# Fitting a helical minibinder to a SocA-like Panacea domain protein

The starting design is a 75-residue minibinder in which a loop joins helix 1 to helix 2, and it has no reliably predicted way of sitting on its target, an antitoxin SocA-like Panacea domain-containing protein. All structures here are predicted, and every binding outcome is computed from their interfaces rather than measured.

Target sequence: MSMDYERKILLIGFLKYIGFNRKKIMQEDIDNRIKVQKLVYFGKALGLPLDYDFNLYLYGPYSSGLTKDYFNISDEEWANGKIDIPANVSDLLKQLKGRDALFLEIAATLHSIKTANPDASEDLLINIVTDIKSERLNGKSEAHKYVRDTFNFLKKVKLL

Starting binder: DEELSAEEFIKRMVRKFKKFQKKVEKKFGDFDFPEKYQEMFNLMYSIAINSVQNGEHNSSSVDKIESKVDSLLDY

Here is the predicted structure of the unmutated complex.
């Protein structure tokens, strides 16, 4: 079994865990693609063996390797996909998997930047992300509060 | 080299981030771009934050980031 096959089998197990079926992954849906990227990002951050390299980009942390695997799943591979998820990781992921793509993008962006810059002040990070994501946060009248609330959620669930 | 307030430095850095994002989006679209451009976003965020934290918020730091970006886009 190749390294690429083992990684893909674990990915498929994770996709099933977060509620994807074969039909859903074959649909063209940008929100689903964003959600998968961010939920796999958090799964890896929580210690799951999801061997993808993430870098911060337009829609938050992104892995091109994940995109490649996501669009290259056969029916046989789908059937064999599985992953073990410890109960404590499962409890945290349940609080994320119901969130929309915008929330997950902002959450993953904040998590990635804070993790890479652990001494950065919360206010500095919240202000930077609010300003950079202003077009994504359309209407911006409450955009700063949205970003701050997302940051506080991450602290509450111990992801930060 | 111009000393900048932290607020003015952040505004200039945000302007550079948005300009870079637009260039990458125009060149590659939303999802199919070389990994080296992904790593540049991480670098830009880290430099902006570290410059403010270290009191190094000046025009030279802004120009350094823009120069690096331009070299990667092959102007």
């Amino acid at each position: 079994m190749s390294m690429d096959y083992e990684r893909k089998i674990l990915l498929i197990g994770f996709l099933k865990y977060i509620g994807f079926n074969r039909k859903k992954i074959m649909q063209e849906d940008i929100d689903n693609r964003i959600k998968v990227q961010k939920l796999v990002y958090f799964g890896k951050a929580l210690g799951l063996p999801l061997d993808y390299d993430f870098n911060l980009y337009l829609y938050g942390p992104y892995s091109s390797g994940l995109t490649k695997d996501y669009f290259n799943i056969s029916d046989e591979e789908w059937a064999n996909g599985k992953i073990d998820i410890p109960a404590n990781v499962s409890d945290l992921l349940k609080q994320l998997k119901g969130r929309d793509a915008l929330f997950l993008e902002i959450a993953a962006t904040l998590h990635s930047i804070k993790t890479a810059n652990p001494d950065a002040s919360e206010d500095l990070l919240i202000n930077i992300v609010t300003d950079i994501k202003s077009e994504r946060l359309n209407g911006k009248s409450e955009a700063h509060k949205y970003v701050r609330d997302t940051f506080n959620f991450l602290k509450k669930v111990k992801l930060l | 080299d111009e000393e900048l307030s932290a607020e003015e430095f952040i505004k200039r850095m945000v302007r550079k981030f948005k300009k870079f994002q637009k260039k990458v989006e125009k060149k590659f679209g939303d999802f199919d771009f070389p990994e080296k451009y992904q790593e540049m976003f991480n670098l830009m965020y880290s430099i902006a934050i570290n410059s403010v934290q270290n009191g190094e918020h000046n025009s030279s730091s802004v120009d350094k980031i823009e120069s690096k970006v331009d070299s990667l886009l092959d102007y």

Each step makes replacements in the baseline, the best design so far. Target residues are labelled as such; all others are the binder's.

## Step 1: F33→L

F33 lies in the loop, with no assignable partners. F33→L has a neutral influence on predicted binding. The smaller side chain leaves the placement just as uncertain, and the starting design remains the baseline.

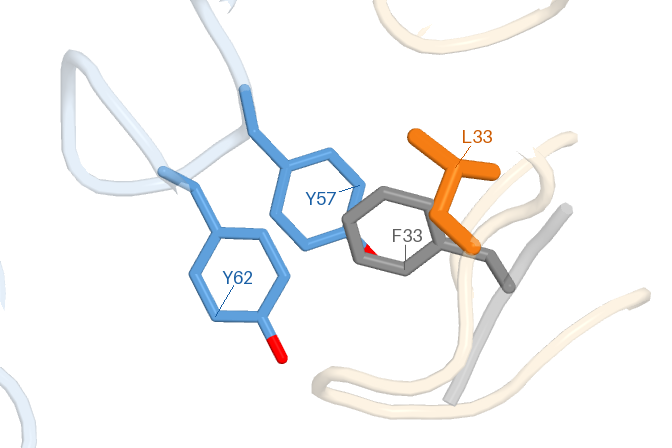
F33→L near target Y57 and Y62, with the old side chain gray, the new one orange and target residues blue. Dashes in these pictures mark polar contacts in a single prediction; only those that persist from model to model count as bonds in the text.

## Step 2: K22→R, F33→Y, Y45→F

These positions lie in helix 1, the loop and helix 2 respectively, all without defined contacts. This form is predicted to grip the target more tightly and becomes the baseline.

A defined interface emerges. F45 nestles among target L56, I113, I128 and I132, Y33 rests on target Y57, and R22 finds no lasting partner. Removing the hydroxyl at 45 plausibly suits such a greasy pocket, though the three effects cannot be separated.

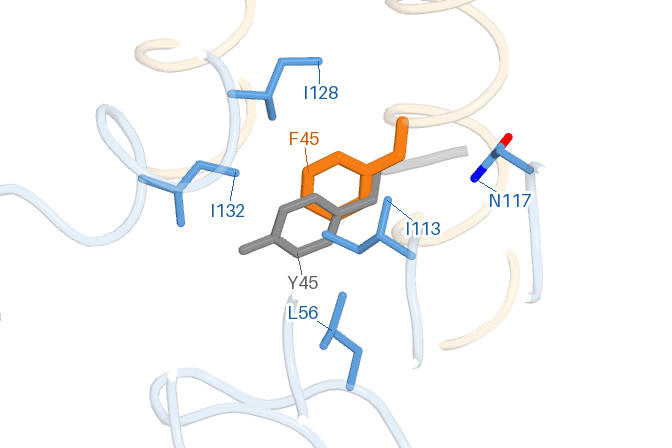
Y45→F among target L56, I113, N117, I128 and I132.

## Step 3: D30→G, F41→W, F45→H

Loop residue D30 grazes target Y57 and Y62. On helix 2, F41 brushes target L56 and F45 fills the hydrophobic pocket. The modelled effect is a probable severe impairment, so the baseline stays.

The binder loses its defined placement. Burying a polar histidine is a likely cost, although a bulkier tryptophan or a more flexible loop could contribute.

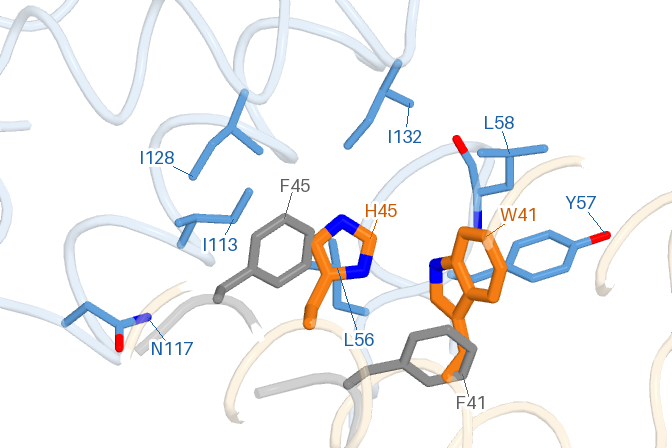
F45→H and F41→W with target L56, Y57, L58, I113, I128 and I132.

## Step 4: V14→Y, Y33→V, F45→H

V14 on helix 1 lies against target D131 and I132, Y33 meets target Y57, and F45 sits in its pocket. Relative to the baseline, these replacements sharply lower predicted affinity and are dropped.

Again no dependable pose forms. H45 is shared with the previous step, which strengthens the suspicion against it without isolating it.

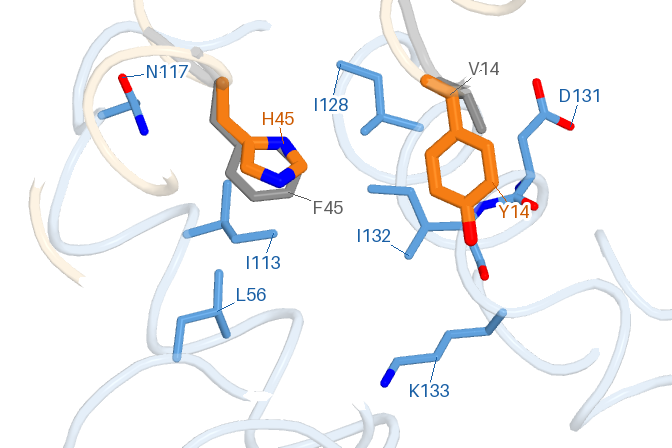
F45→H and V14→Y in an overlay with target L56, I113, I128, D131 and I132.

## Step 5: V14→A, Q21→R, S46→N

On helix 1, V14 contacts target D131 and I132, and Q21 leans on target L58. S46 on helix 2 hydrogen-bonds to target N117. With these replacements, modelled binding appears enhanced, and all three carry forward.

A14 and N46 keep the same partners. R21 retains target L58 and, along with R22, forms a salt bridge to target E135. Elsewhere, I10 shifts from target L124 to target N127 and D131, while K18 leaves target I132. The new charge pairing is the likeliest benefit.

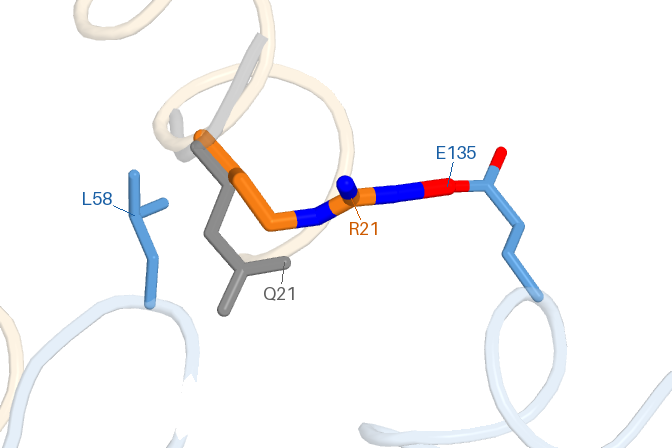
Q21→R in an overlay with target L58 and E135.

## Step 6: I49→V

I49, a turn beyond F45, sits against target N117, L125 and I128. I49→V is predicted to disfavor binding, so isoleucine stays.

Valine reaches the same residues, while N42 loses its packing against target L56. With one carbon fewer, valine probably fills this largely hydrophobic site less snugly.

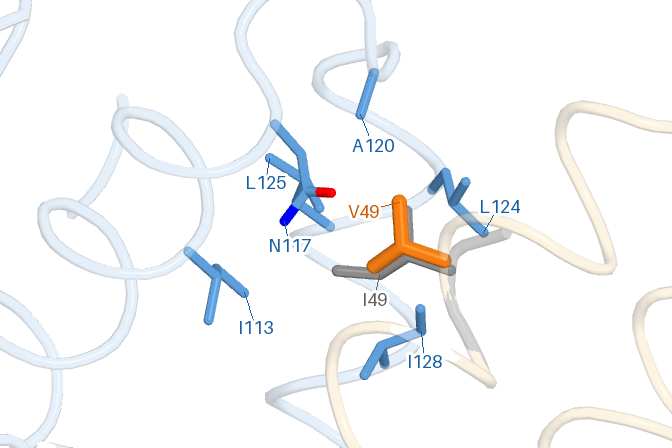
I49→V beside target I113, N117, L124, L125 and I128.

## Step 7: R21→E, Q53→N

R21 touches target L58 and pairs with target E135, while Q53 on helix 2 rests on target A120. This form is expected to grip far less tightly and is set aside.

E21 still meets target L58 but loses the salt bridge, N53 only skims target D119, A120 and L124, and I49 slips off target I128. Placing an acid opposite target E135 is probably costly, and the shorter amide may add to the loss.

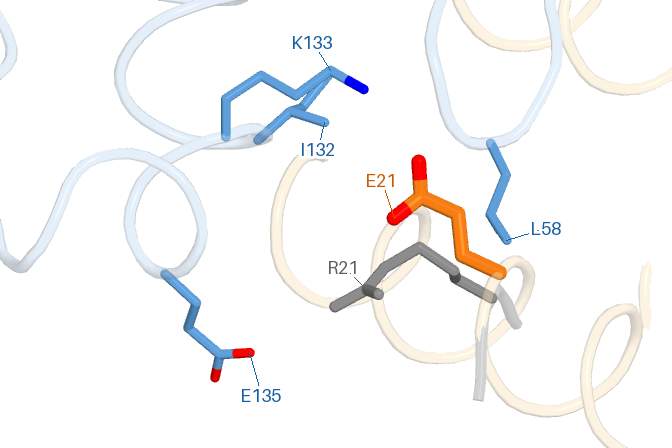
R21→E near target L58, I132, K133 and E135.

## Step 8: F17→Y

F17 on helix 1 presses against target I132. The computed verdict on F17→Y is a probable improvement, and it joins the baseline.

Y17 keeps that contact, while E25 loses its packing on target L58 and N42 its hydrogen bond to target N55. The gain belongs to the added hydroxyl, but the contacts do not explain it.

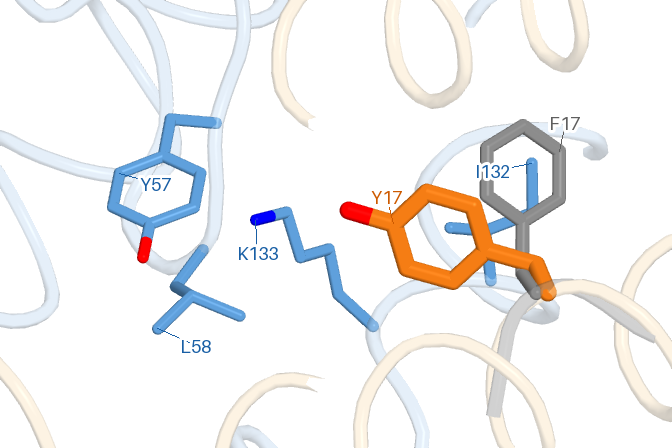
F17→Y with target Y57, L58, I132 and K133.

## Step 9: I10→R, E35→D

I10 on helix 1 lies across target N127, I128 and D131, whereas E35 on helix 2 has no consistent partner. The pair lowers predicted affinity relative to the baseline and is not kept.

R10 forms a salt bridge to target D131 and keeps the other two partners, and D35 grazes target S64. An exposed charge pair may not repay the loss of isoleucine's compact hydrophobic fit.

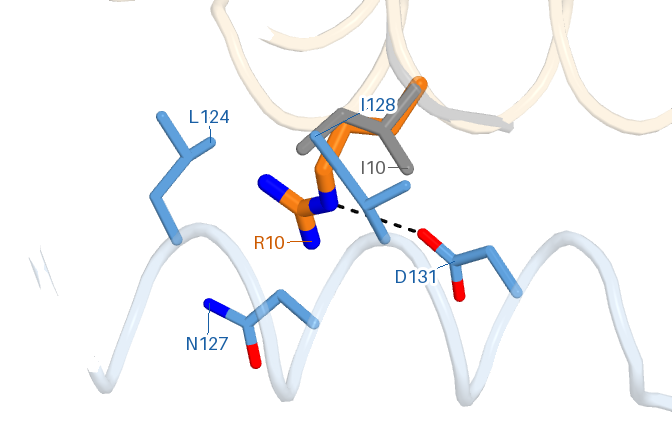
I10→R beside target L124, N127, I128 and D131.

## Step 10: K11→R, F31→V, E35→Y

K11 on helix 1 brushes target D131, F31 in the loop rests on target R33, and E35 is unengaged. With these replacements, modelled binding appears diminished, and the baseline stands.

R11 approaches the like charge of target K140, V31 merely skims target Y57, and Y35 finds no stable contact. D30 trades its hydrogen bond to target Y59 for a salt bridge to target R33. Repulsion and lost aromatic packing are both plausible causes.

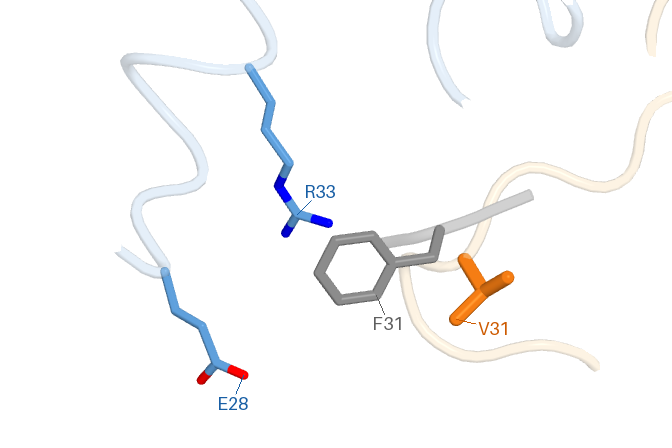
F31→V near target E28 and R33.

## Step 11: R22→Y, N42→Y, V52→Q

R22 pairs with target E135. On helix 2, N42 fits against target N55 and L56, hydrogen-bonding to the latter's backbone, and V52 touches target L124. These replacements strongly disfavor predicted binding and are discarded.

No convincing placement remains. Each could hurt: Y22 removes a charge, Y42 may crowd the target's strand, and Q52 brings a polar group to a leucine.

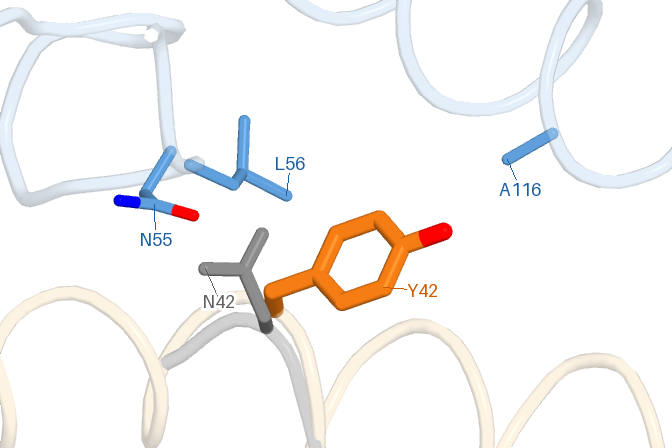
N42→Y beside target N55, L56 and A116.

## Step 12: E25→L, E35→D

E25 on helix 1 only just reaches target Y59, and E35 still lacks a regular partner. This form is predicted to hold the target more tightly and becomes the baseline.

L25 settles on target L58, and D35 grazes target S64. R21 gains a hydrogen bond to the backbone of target L58 and contact with target R136. Leucine meeting leucine seems the likelier source of improvement.

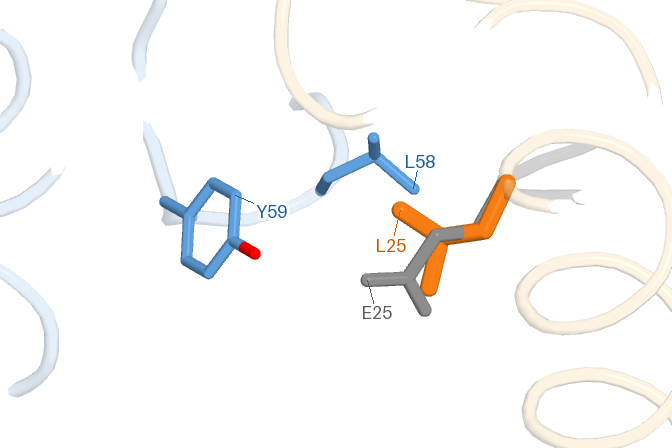
E25→L next to target L58 and Y59.

## Step 13: F28→E, D32→Y, F41→I

F28 on helix 1 makes no sustained target contact, loop residue D32 hydrogen-bonds to target Y62, and F41 now lies on target Y57 and L58. The prediction is a probable improvement, and all three are kept.

I41 spans target L56, Y57 and L58, Y32 brushes target Y57, and E28 stays free. Y37 gains target Y57, F45 loses target I113, and R21 exchanges its newest contacts for the salt bridge to target E135. Isoleucine may seat helix 2 better along the strand, though its contribution is not isolated.

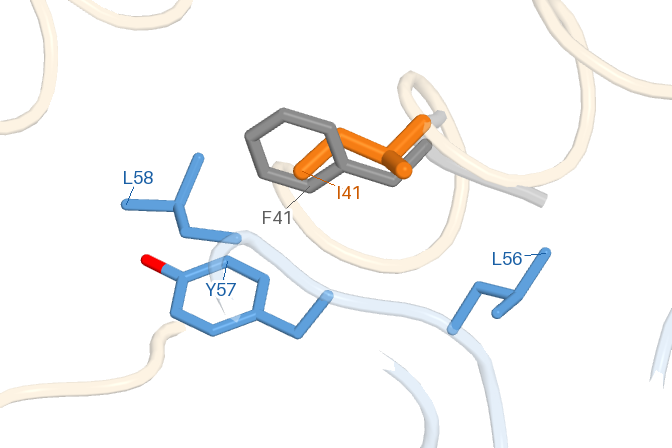
F41→I against target L56, Y57 and L58.

## Step 14: I10→R, N42→Q, Q53→V

I10 covers target N127, I128 and D131, N42 engages target N55 and L56, and Q53 meets target A120. Against the baseline, this combination lowers computed affinity and is dropped.

R10 again pairs with target D131, and V53 keeps target A120. Q42 preserves the hydrogen bond to the backbone of target L56 but loses the packing around it. Glutamine may be too long here, and R10 has now appeared in two weaker predictions.

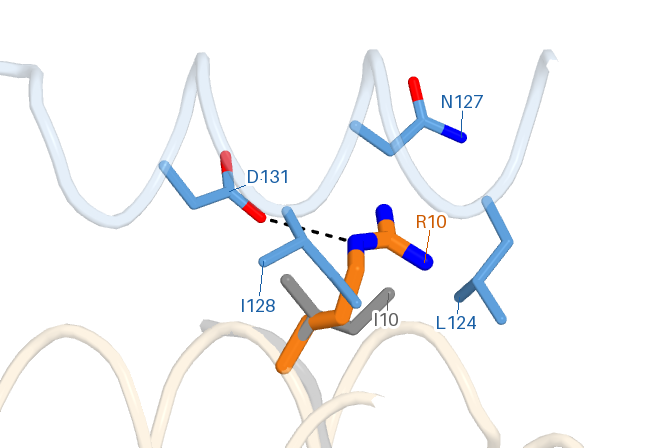
I10→R with target L124, N127, I128 and D131.

## Step 15: N50→K

N50 on helix 2 lightly touches target N117. With N50→K, predicted binding appears essentially unaffected, so the baseline is unchanged.

K50 hydrogen-bonds to target N117, but such a bond may gain little over one made with water.

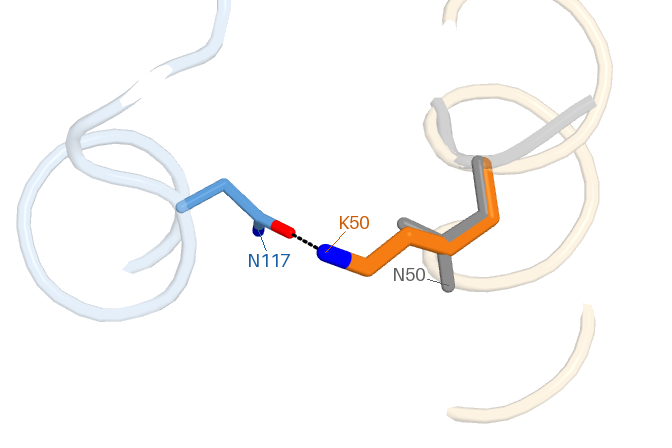
N50→K beside target N117.

## Step 16: F31→R, F45→L

F31 rests on target I30 and R33, and F45 contacts target L56, T109, I128 and I132. The pair is predicted to disfavor binding strongly and is not kept.

L45 reaches only target L56 and I132. R31 moves to target F71 and makes a backbone hydrogen bond with target Y62, while R21 loses its salt bridge. An underfilled pocket and a rearranged loop could both be responsible.

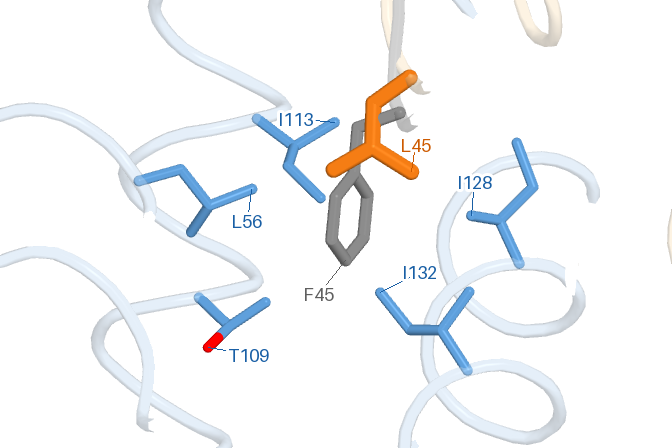
F45→L among target L56, T109, I113, I128 and I132.

## What this target wants

The best design comes from step 13 and is predicted to bind far better than the start. It carries V14→A, F17→Y, Q21→R, K22→R, E25→L, F28→E, D32→Y, F33→Y, E35→D, F41→I, Y45→F and S46→N.

Final binder: DEELSAEEFIKRMARKYKKFRRKVLKKEGDFYYPDKYQEMINLMFNIAINSVQNGEHNSSSVDKIESKVDSLLDY

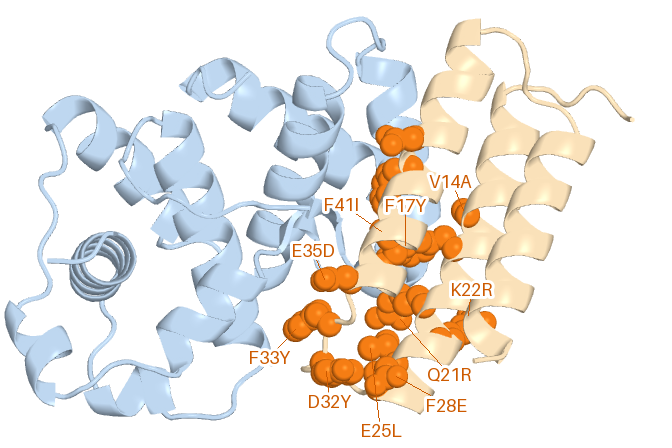
The final complex, with the target pale blue, the binder pale orange and side chains that differ from the start as orange spheres.

The predictions favor a hydrophobic face on helix 2. F45 fills the pocket between target L56, I128 and I132, flanked by I41 on the target's strand and I49 against its helices. Q38 and N42 add amide hydrogen bonds to the target's backbone.

On helix 1, they favor I10, a small A14 and an aromatic Y17 along target N127 to I132, with L25 on target L58 and arginines at 21 and 22 facing target E135. The loop supplies aromatic rings, F31 for target I30 and R33, and Y33 for target Y57 and Y62.

The predictions argue directly against shortening I49 to valine. Less directly, since these came in combinations, they discourage a polar or smaller residue at 45, an acid at 21, larger residues at 42, arginine at 10 and loss of the ring at 31. An extra polar contact is not necessarily a predicted gain, especially where it costs close packing.